User: The target is a TPM domain-containing protein from Ignatzschineria.

Target sequence: MSLSFQVIASLKKSLFRVSALLLVAGLSLSSPIASAQSVPIDNFKNCLIERTSDVDRVELAQWVYLAISSHPHLVAYSAITPAERRLMNQRVARLYERLVTQDCKIALVMLVVTDQVEEGMEVGFSALGEIAMLSLY

Starting binder: MKYEEFFEKLEEIIEMEIDDEEELVDAVNEVLEEFRDEEDYPELIDIGKKFIKMYAVAKELGLSKEEMKKALKQFYPLEEERRRRRR

The predicted pose of the binder on its target:
Amino acid sequence: MSLSFQVIASLKKSLFRVSALLLVAGLSLSSPIASAQSVPIDNFKNCLIERTSDVDRVELAQWVYLAISSHPHLVAYSAITPAERRLMNQRVARLYERLVTQDCKIALVMLVVTDQVEEGMEVGFSALGEIAMLSLY
Amino acid sequence: MKYEEFFEKLEEIIEMEIDDEEELVDAVNEVLEEFRDEEDYPELIDIGKKFIKMYAVAKELGLSKEEMKKALKQFYPLEEERRRRRR
């Protein structure tokens, strides 16, 4: 989990007290908007795609391979060392940190404001993973 | 419509560079009082709540004043789209 996710989780508690004061005055904050195609999610997804290079995408595809190769049924067929796995995990963690804390931080703020962080991260990084795997063809 | 005026007031709050959470809430509530007679006042309250959340998260993520203003501008089109859907 990146540092930005830990920061957002900590902020939810502090923001909860502020939001509760305004929420009680205005009653329920929950919007009945159920949309898989919301503008904030689309903006975050598009930002992830636009801000990743071909090199970033190959690195991410390599990480996916390392993750698959660590499965108990597959690990014996791999010569990948624990040190190599740690190095790749660090590279992908740095990519995540760059994307969420620098390149796409405004789009991330909009996910937080609209209470769509979990869905936005899932949709956005799933789309990025797909494009990364497609770059191997 | 009063939305532009309200958003300009929120932009002014960003310029104040408030660090204290209670001060931020007070500033937003003071702006909201200026608009309490507006037909759309409940919507403005909702925008104020989202602004406070946006501001706190932006400070934690280290956004500059210019970056916060960009986030605020993206927020305005989202509220316009939401209003259209109610029709």
């Amino acid at each position: 989990m990146s540092l930005s996710f830990q920061v957002i989780a900590s902020l939810k508690k502090s923001l909860f007290r502020v939001s509760a004061l305004l929420l009680v005055a205005g009653l329920s904050l929950s919007s009945p908007i159920a949309s898989a195609q919301s503008v904030p999610i689309d903006n975050f997804k598009n930002c992830l795609i636009e801000r990743t290079s071909d090199v970033d995408r190959v690195e991410l595809a390599q990480w996916v391979y390392l993750a698959i190769s660590s499965h108990p049924h597959l690990v014996a067929y791999s010569a990948i060392t624990p040190a190599e796995r740690r190095l790749m995990n660090q590279r992908v963690a740095r990519l995540y940190e760059r994307l969420v804390t620098q390149d796409c931080k405004i789009a991330l703020v909009m996910l937080v404001v609209t209470d769509q962080v979990e869905e936005g991260m899932e949709v956005g990084f799933s789309a990025l993973g797909e494009i990364a795997m497609l770059s191997l063809y | 419509m009063k939305y532009e005026e309200f958003f300009e007031k929120l932009e002014e709050i960003i310029e104040m560079e408030i660090d204290d959470e209670e001060e931020l809430v007070d500033a937003v509530n003071e702006v909201l009082e200026e608009f309490r007679d507006e037909e759309d006042y409940p919507e403005l309250i909702d925008i104020g709540k989202k602004f406070i959340k946006m501001y706190a998260v932006a400070k934690e993520l280290g956004l500059s004043k210019e970056e916060m203003k960009k986030a605020l501008k993206q927020f305005y089109p989202l509220e316009e789209e939401r209003r259209r859907r109610r029709r």

Expert: Every structure and every effect on binding described here comes from a computer prediction of the complex, and none is measured.

User: The first round is L61→A, in the binder's third helix. What does that do?

Expert: L61 only grazes target L108 and V109. With alanine there, predicted binding is weaker, and the binder has no reliable placement on the target. Even a light touch from leucine may help cover those hydrophobic side chains, which alanine is probably too short to reach. The starting sequence remains the working design.

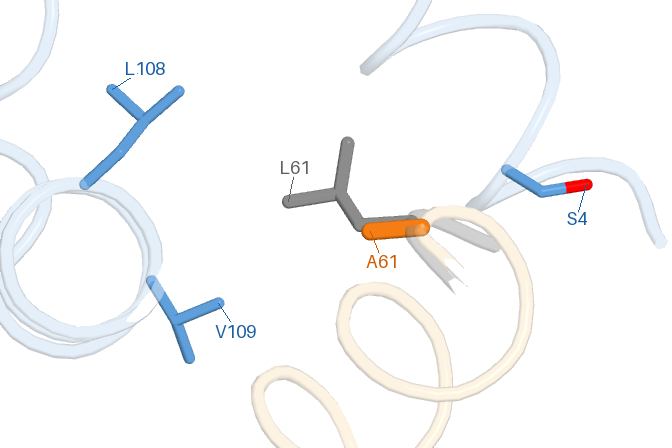
Binder swap L61→A near target S4, L108 and V109, with the old side chain gray, the new one orange and target residues blue. Each close-up shows one of several predicted models, with close polar atoms joined by dashes; a bond that most other predictions lack is treated as absent in the text.

User: What about L61→Q + R85→Y?

Expert: This replaces the same leucine beside target L108 and V109, along with an arginine in binder helix 4 that has no lasting target contact. The pair is expected to hurt and is dropped. The complex is too uncertain to read new contacts from. A preference for a sizeable nonpolar side chain at binder position 61 would fit both alanine and glutamine, though the tyrosine may contribute here.

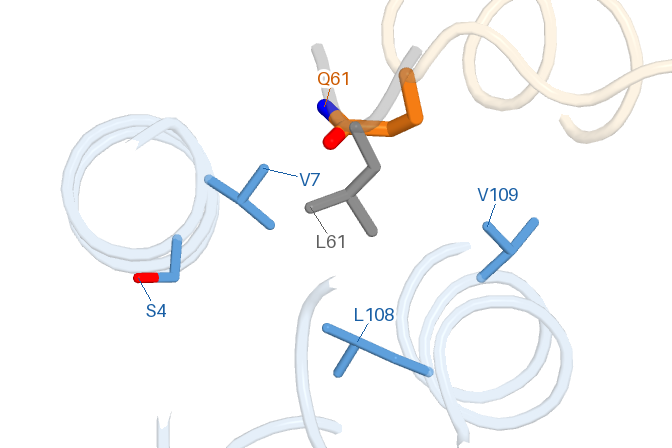
Binder swap L61→Q, with target S4, V7, L108 and V109.

User: How does K53→W + Q74→P fare?

Expert: Binder K53, in helix 3, forms a salt bridge with target D115, rests against V112 and hydrogen-bonds to its backbone. Binder Q74, in helix 4, lies against target M110. Predicted binding is far weaker, with no dependable arrangement of the chains, so neither swap stays. Tryptophan cannot supply the positive charge and proline tends to break helices, so either could be responsible.

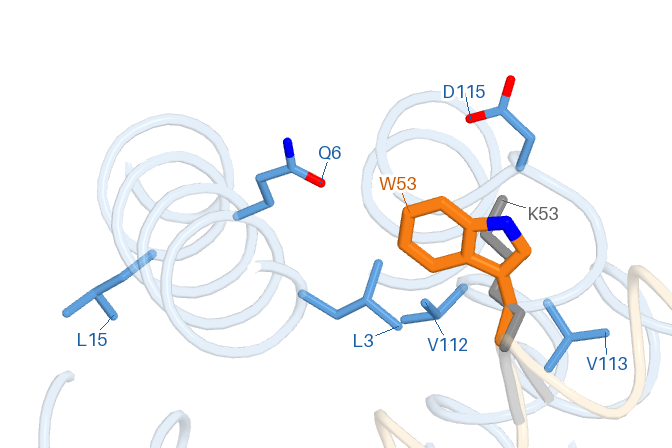
Binder swap K53→W, with target residues including V112, V113 and D115.

User: And K70→E on its own?

Expert: K70, in binder helix 4, leans on target I106. Reversing its charge is expected to help, and E70 enters the working design. The glutamate still meets I106, while the binder shifts on the target. Both side chains have a carbon stem that can lie against isoleucine, so the gain may come from the new seating or from a better charge match near target K105.

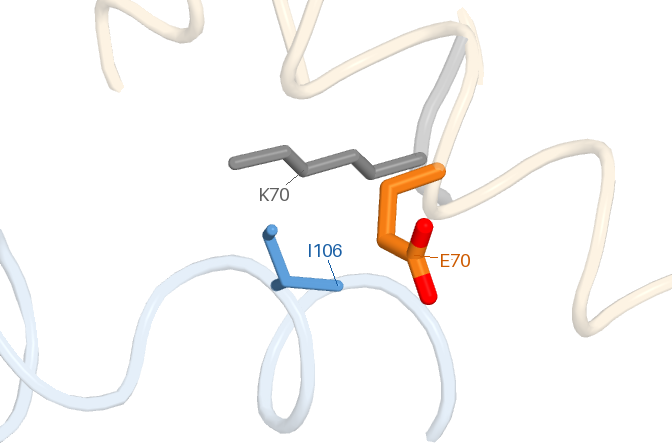
Binder swap K70→E beside target I106.

User: What happens next door with A71→Y?

Expert: Binder A71 is in faint contact with target I106, V109 and M110. Tyrosine makes predicted binding much weaker and is discarded. No trustworthy bound position emerges. The likely reason is space: alanine fits close to the target helix, where a large ring could force the surfaces apart.

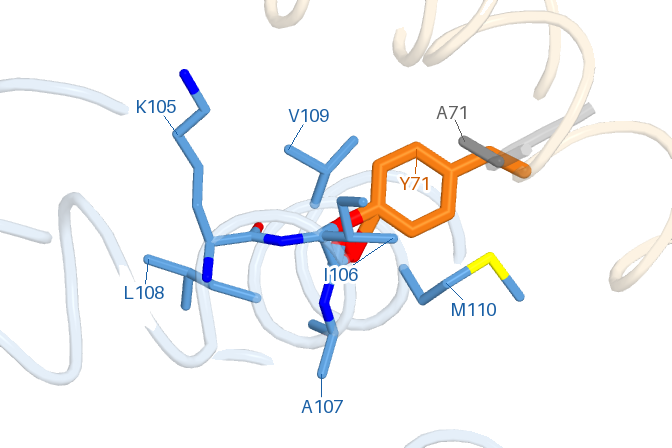
Binder swap A71→Y, with the target stretch from K105 to M110.

User: Back in helix 3, what does V57→A do?

Expert: Binder V57 sits against target V112. Predicted binding is stronger with alanine, so A57 joins E70 in the working design. The smaller residue still reaches V112. Removing valine's branches may let the helices settle together more comfortably, and alanine also favors a helical backbone.

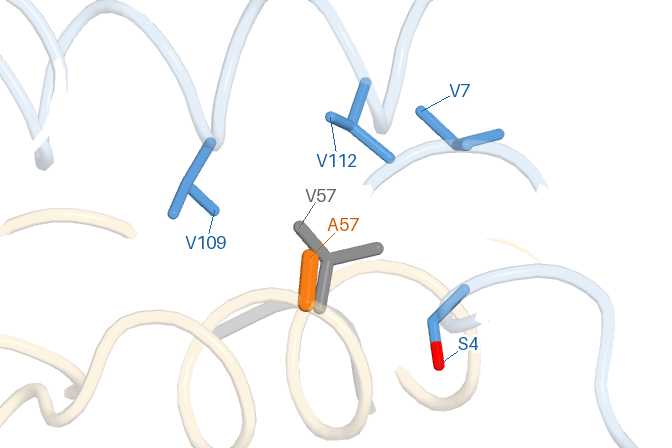
Binder swap V57→A, with target S4, V7, V109 and V112.

User: How about E67→S + E70→N?

Expert: Both glutamates in binder helix 4 touch target I106, and E67 also forms a salt bridge with target K105. The combination is expected to hurt badly, so both glutamates stay. The binder can no longer be placed with confidence. Shorter, neutral side chains probably give up the charge pairing and some cover for I106, although the two effects cannot be separated.

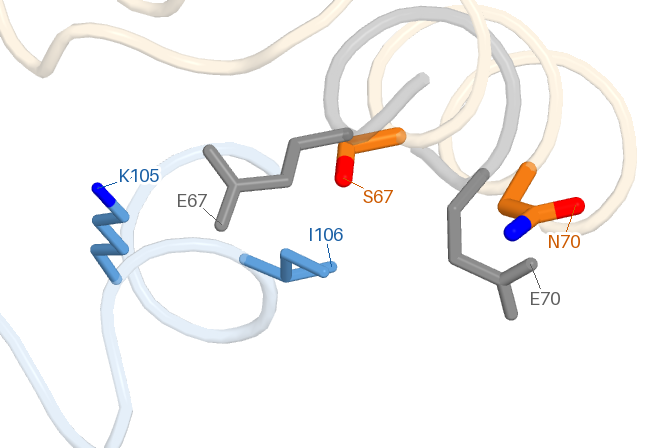
Binder swaps E67→S + E70→N, with target K105 and I106.

User: What comes of K53→P + E60→S + A71→S?

Expert: In the working design, K53 meets target V112 and pairs with D115, E60 lies against target I8, and A71 brushes target I106 and M110. Predicted binding falls sharply, and the set is dropped. There is no reliable complex to inspect. Proline could both distort helix 3 and cost the salt bridge, but either serine may add to the damage.

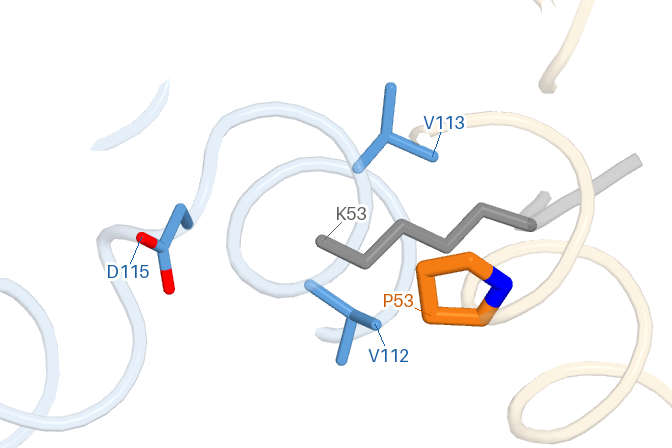
Binder swap K53→P, with target V112, V113 and D115.

User: What is the effect of R36→K?

Expert: R36 lies in a binder loop with no regular contact with the target. Predicted binding is essentially unchanged, and the working design keeps arginine. Lysine finds no partner either, as seems reasonable for an exchange of positive residues outside the interface.

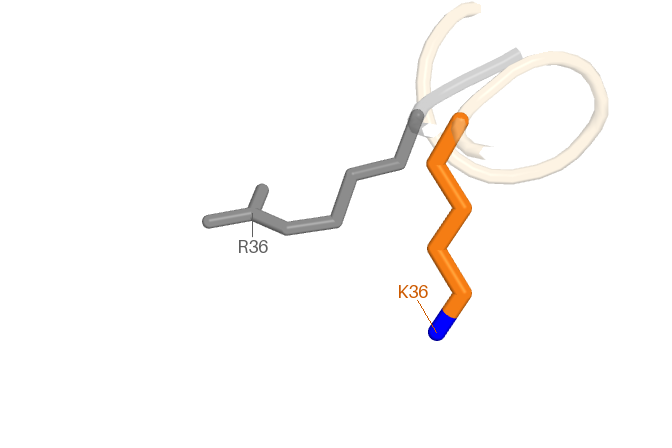
Binder swap R36→K, with no target residue near enough to show.

User: And M1→S + E30→A + G62→S?

Expert: Binder M1, at the start of the chain, and E30, in helix 2, make no sustained target contact. G62, in the loop between helices 3 and 4, just reaches target K105. Together the swaps are expected to help, and all are carried forward.

S1 and A30 stay out of the interface, while the backbone of S62 hydrogen-bonds to target K105. Binder L61 now also meets K105, and binder L63 meets target I106, but binder K50 loses target V113 and binder M54 loses target V109. A closer fit around the loop is a plausible explanation, though S62 is not tested alone.

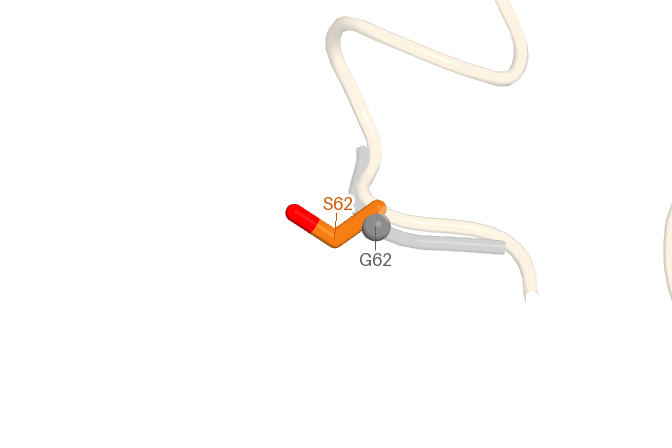
Binder swap G62→S, with no target residue within drawing range.

User: What does K53→F do?

Expert: Binder K53 now touches target L3 and V112 and retains its salt bridge with D115. With phenylalanine, predicted binding is far weaker, so lysine stays. The binder moves, and the ring lands on target V7 in place of the old partners. This single swap suggests that hydrophobic bulk cannot stand in for a positive charge facing D115.

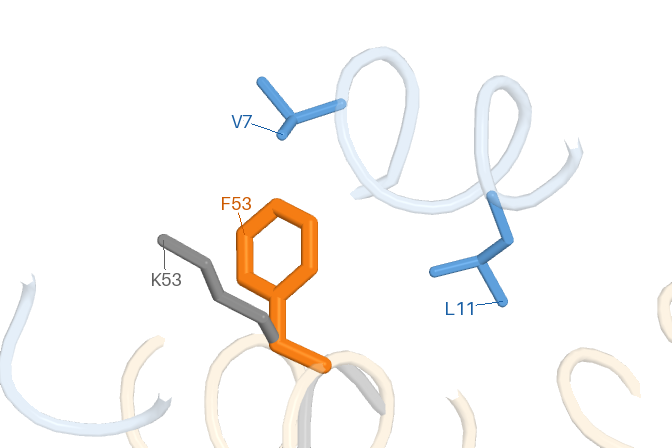
Binder swap K53→F near target V7 and L11, with the old binder overlaid on the new placement.

User: How does A56→L + A58→S turn out?

Expert: These alanines in binder helix 3 make glancing contacts, A56 with target S4 and A58 with target V109. The pair leaves predicted binding about level and is not adopted. Each replacement grazes the same partner as before, while binder K53 comes away from target V112 and binder L61 from target K105. Those lost contacts may be minor, or offset by something else.

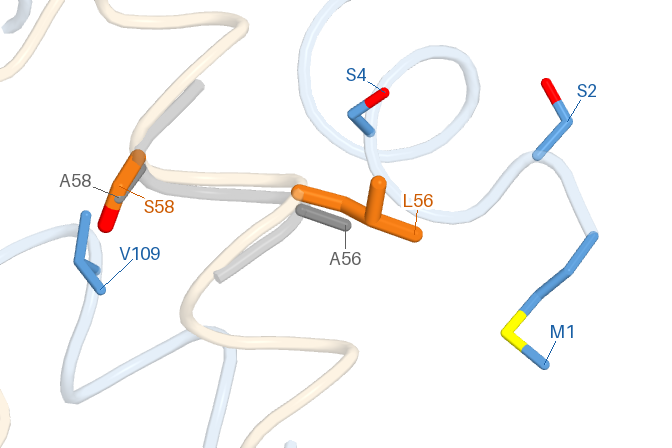
Binder swaps A56→L + A58→S, with target M1, S2, S4 and V109.

User: What about I52→V?

Expert: I52 is in binder helix 3 but does not consistently touch the target. Shortening it is expected to make little difference, and isoleucine is retained. Valine does not engage the target either, so this position apparently tolerates a small trim.

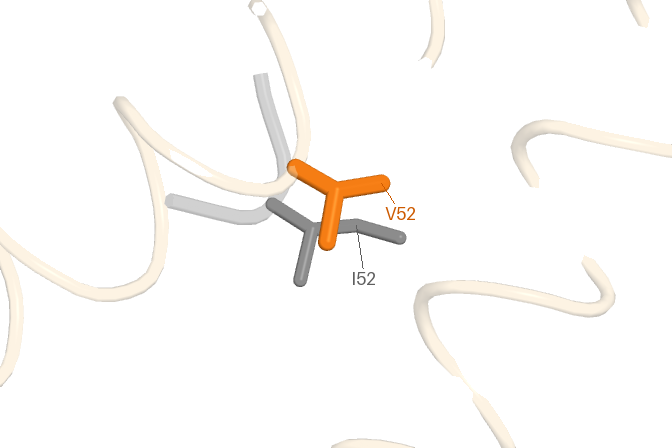
Binder swap I52→V, with no target residue close enough to appear.

User: And Y41→F + K49→E + A56→L?

Expert: All lie in binder helix 3, where Y41 and K49 have no stable target partner and A56 skims target S4. Predicted binding weakens, and the working design stands. The binder shifts, and none of the new residues holds a target contact. Target K105 loses both its packing with binder L61 and its hydrogen bond to binder S62. That loosening may explain the result, but it cannot be traced to one swap.

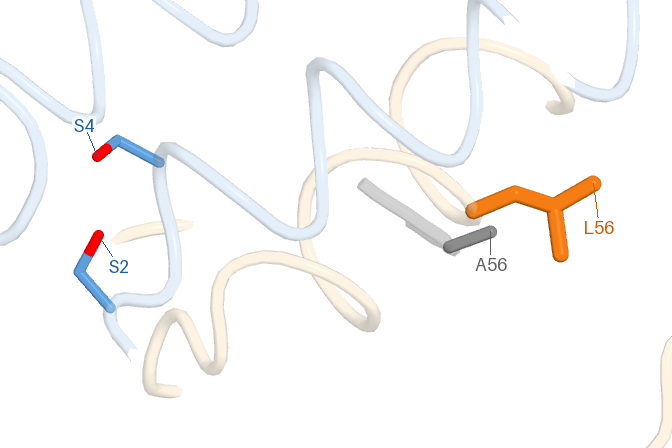
Binder swap A56→L, with target S2 and S4.

User: What happens with K53→R + A57→V + F75→V?

Expert: Binder K53 contacts target L3, V112 and D115, and binder A57 fits against target V109 and V112. F75, in binder helix 4, covers target M110 and V113. This round is expected to hurt a great deal and is set aside.

Arginine keeps V112 and the D115 salt bridge but not L3, while binder V57 keeps only V112 and binder V75 only M110. Binder K50 and M54 regain target V113 and V109, respectively, yet binder L61 leaves target K105 and L108, and the S62 hydrogen bond disappears. More bulk at 57 and less at 75 may upset the fit, although arginine could share the blame. Keeping the salt bridge is evidently not enough.

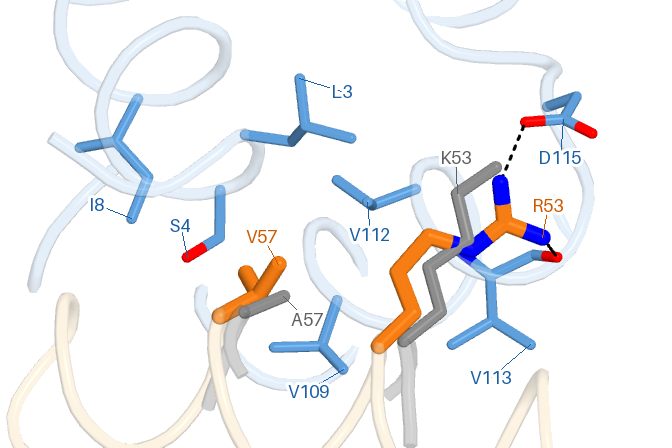
Binder swaps K53→R + A57→V, with target residues including L3, V109, V112 and D115.

User: How does A56→L + P77→G fare?

Expert: Binder A56 lightly touches target S4, and P77, in binder helix 4, has no persistent target contact. Predicted binding is stronger, and both swaps enter the working design. L56 grazes target L3, G77 stays out of contact, and binder L78 gains target M110. Removing proline may let helix 4 adjust and bring L78 in. The earlier combinations containing L56 bring no gain, which fits that reading without proving it.

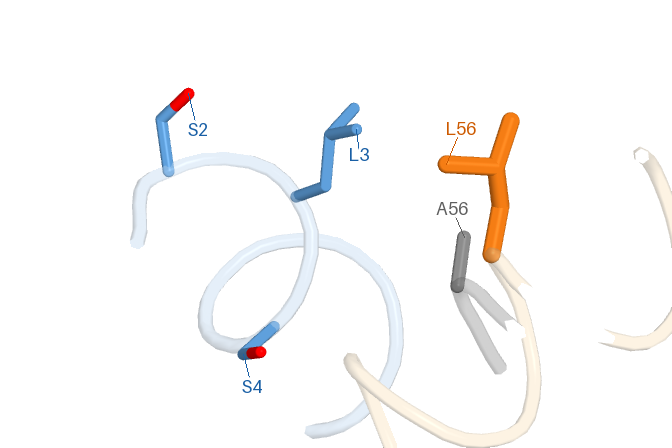
Binder swap A56→L, with target S2, L3 and S4.

User: What about E21→D + N29→A + K49→E?

Expert: In binder helix 2, E21 brushes target L3 and N29 has no regular target partner; nor does K49 in helix 3. No clear change in binding is predicted, so the swaps are left behind. D21 and A29 hold no target contact. The binder repositions, with E49 meeting target L11 and E60 leaving target S4, a trade that may roughly cancel.

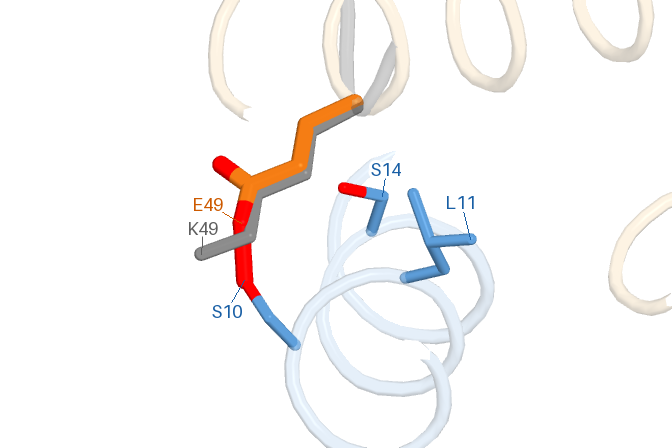
Binder swap K49→E near target S10, L11 and S14, with the old binder superimposed on the new placement.

User: And K49→E by itself?

Expert: Binder K49 again starts without a lasting target contact. Predicted binding stays about the same, and lysine remains. This time glutamate finds no partner, so its contact with target L11 probably depends on the shifted arrangement. The charge at this position seems to matter little.

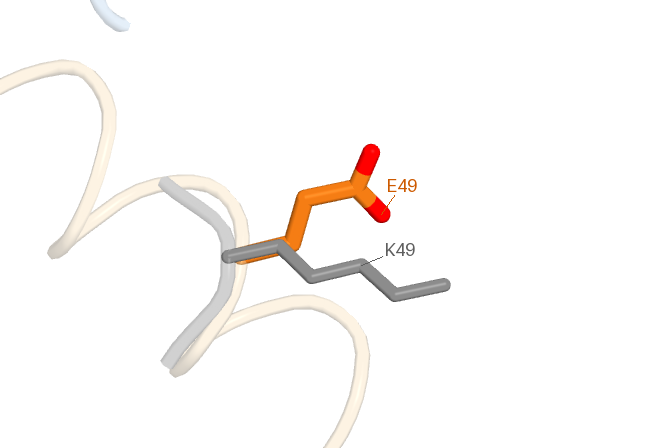
Binder swap K49→E, with no target residue near enough to draw.

User: Which design comes out best overall?

Expert: It is the working design carrying M1→S + E30→A + A56→L + V57→A + G62→S + K70→E + P77→G. Its predicted binding is far stronger than that of the starting binder, and its interface is modelled with confidence.

Final binder: SKYEEFFEKLEEIIEMEIDDEEELVDAVNAVLEEFRDEEDYPELIDIGKKFIKMYLAAKELSLSKEEMKEALKQFYGLEEERRRRRR

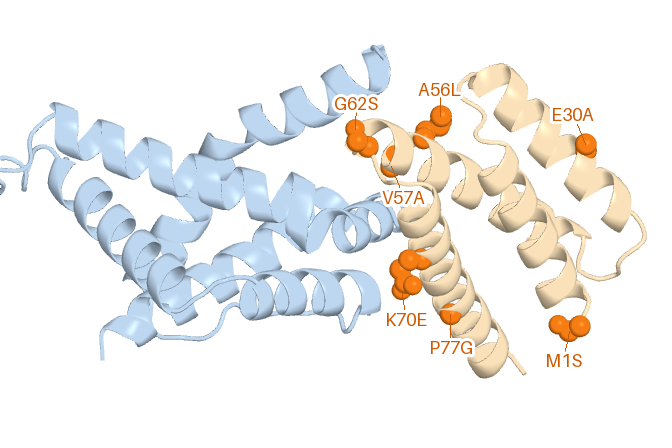
The whole final complex, with the target pale blue, the binder pale orange and side chains that differ from the start as orange spheres.

User: What does this target want from a binder?

Expert: The predictions favor nonpolar cover along the target helix from I106 to V113, with a complementary charge at each end: binder K53 pairs with target D115, and binder E67 with target K105.

Between them, binder M54 covers target V109 and V113, binder A57 meets V109 and V112, binder L61 meets L108, and binder L63 lies on K105 and V109. From binder helix 4, E70 touches target I106, Q74 target M110 and F75 target V113, while L78 spans target V39, P40 and M110. Binder E60 adds contact with target L3, S4 and V7. M54, L63 and L78 are never varied, so their roles rest on the modelled structure alone.

Single swaps favor lysine over phenylalanine at binder position 53, small alanines at 57 and 71, leucine over alanine at 61, and glutamate over lysine at 70. S62, L56 and G77 are favored only as parts of combinations, and the S62 hydrogen bond is not among the final design's main contacts.

The predictions argue against aromatic bulk at 53 or 71 and, less directly, against short neutral residues at 67 and 70, a smaller side chain at 75, and new prolines in the contacting helices.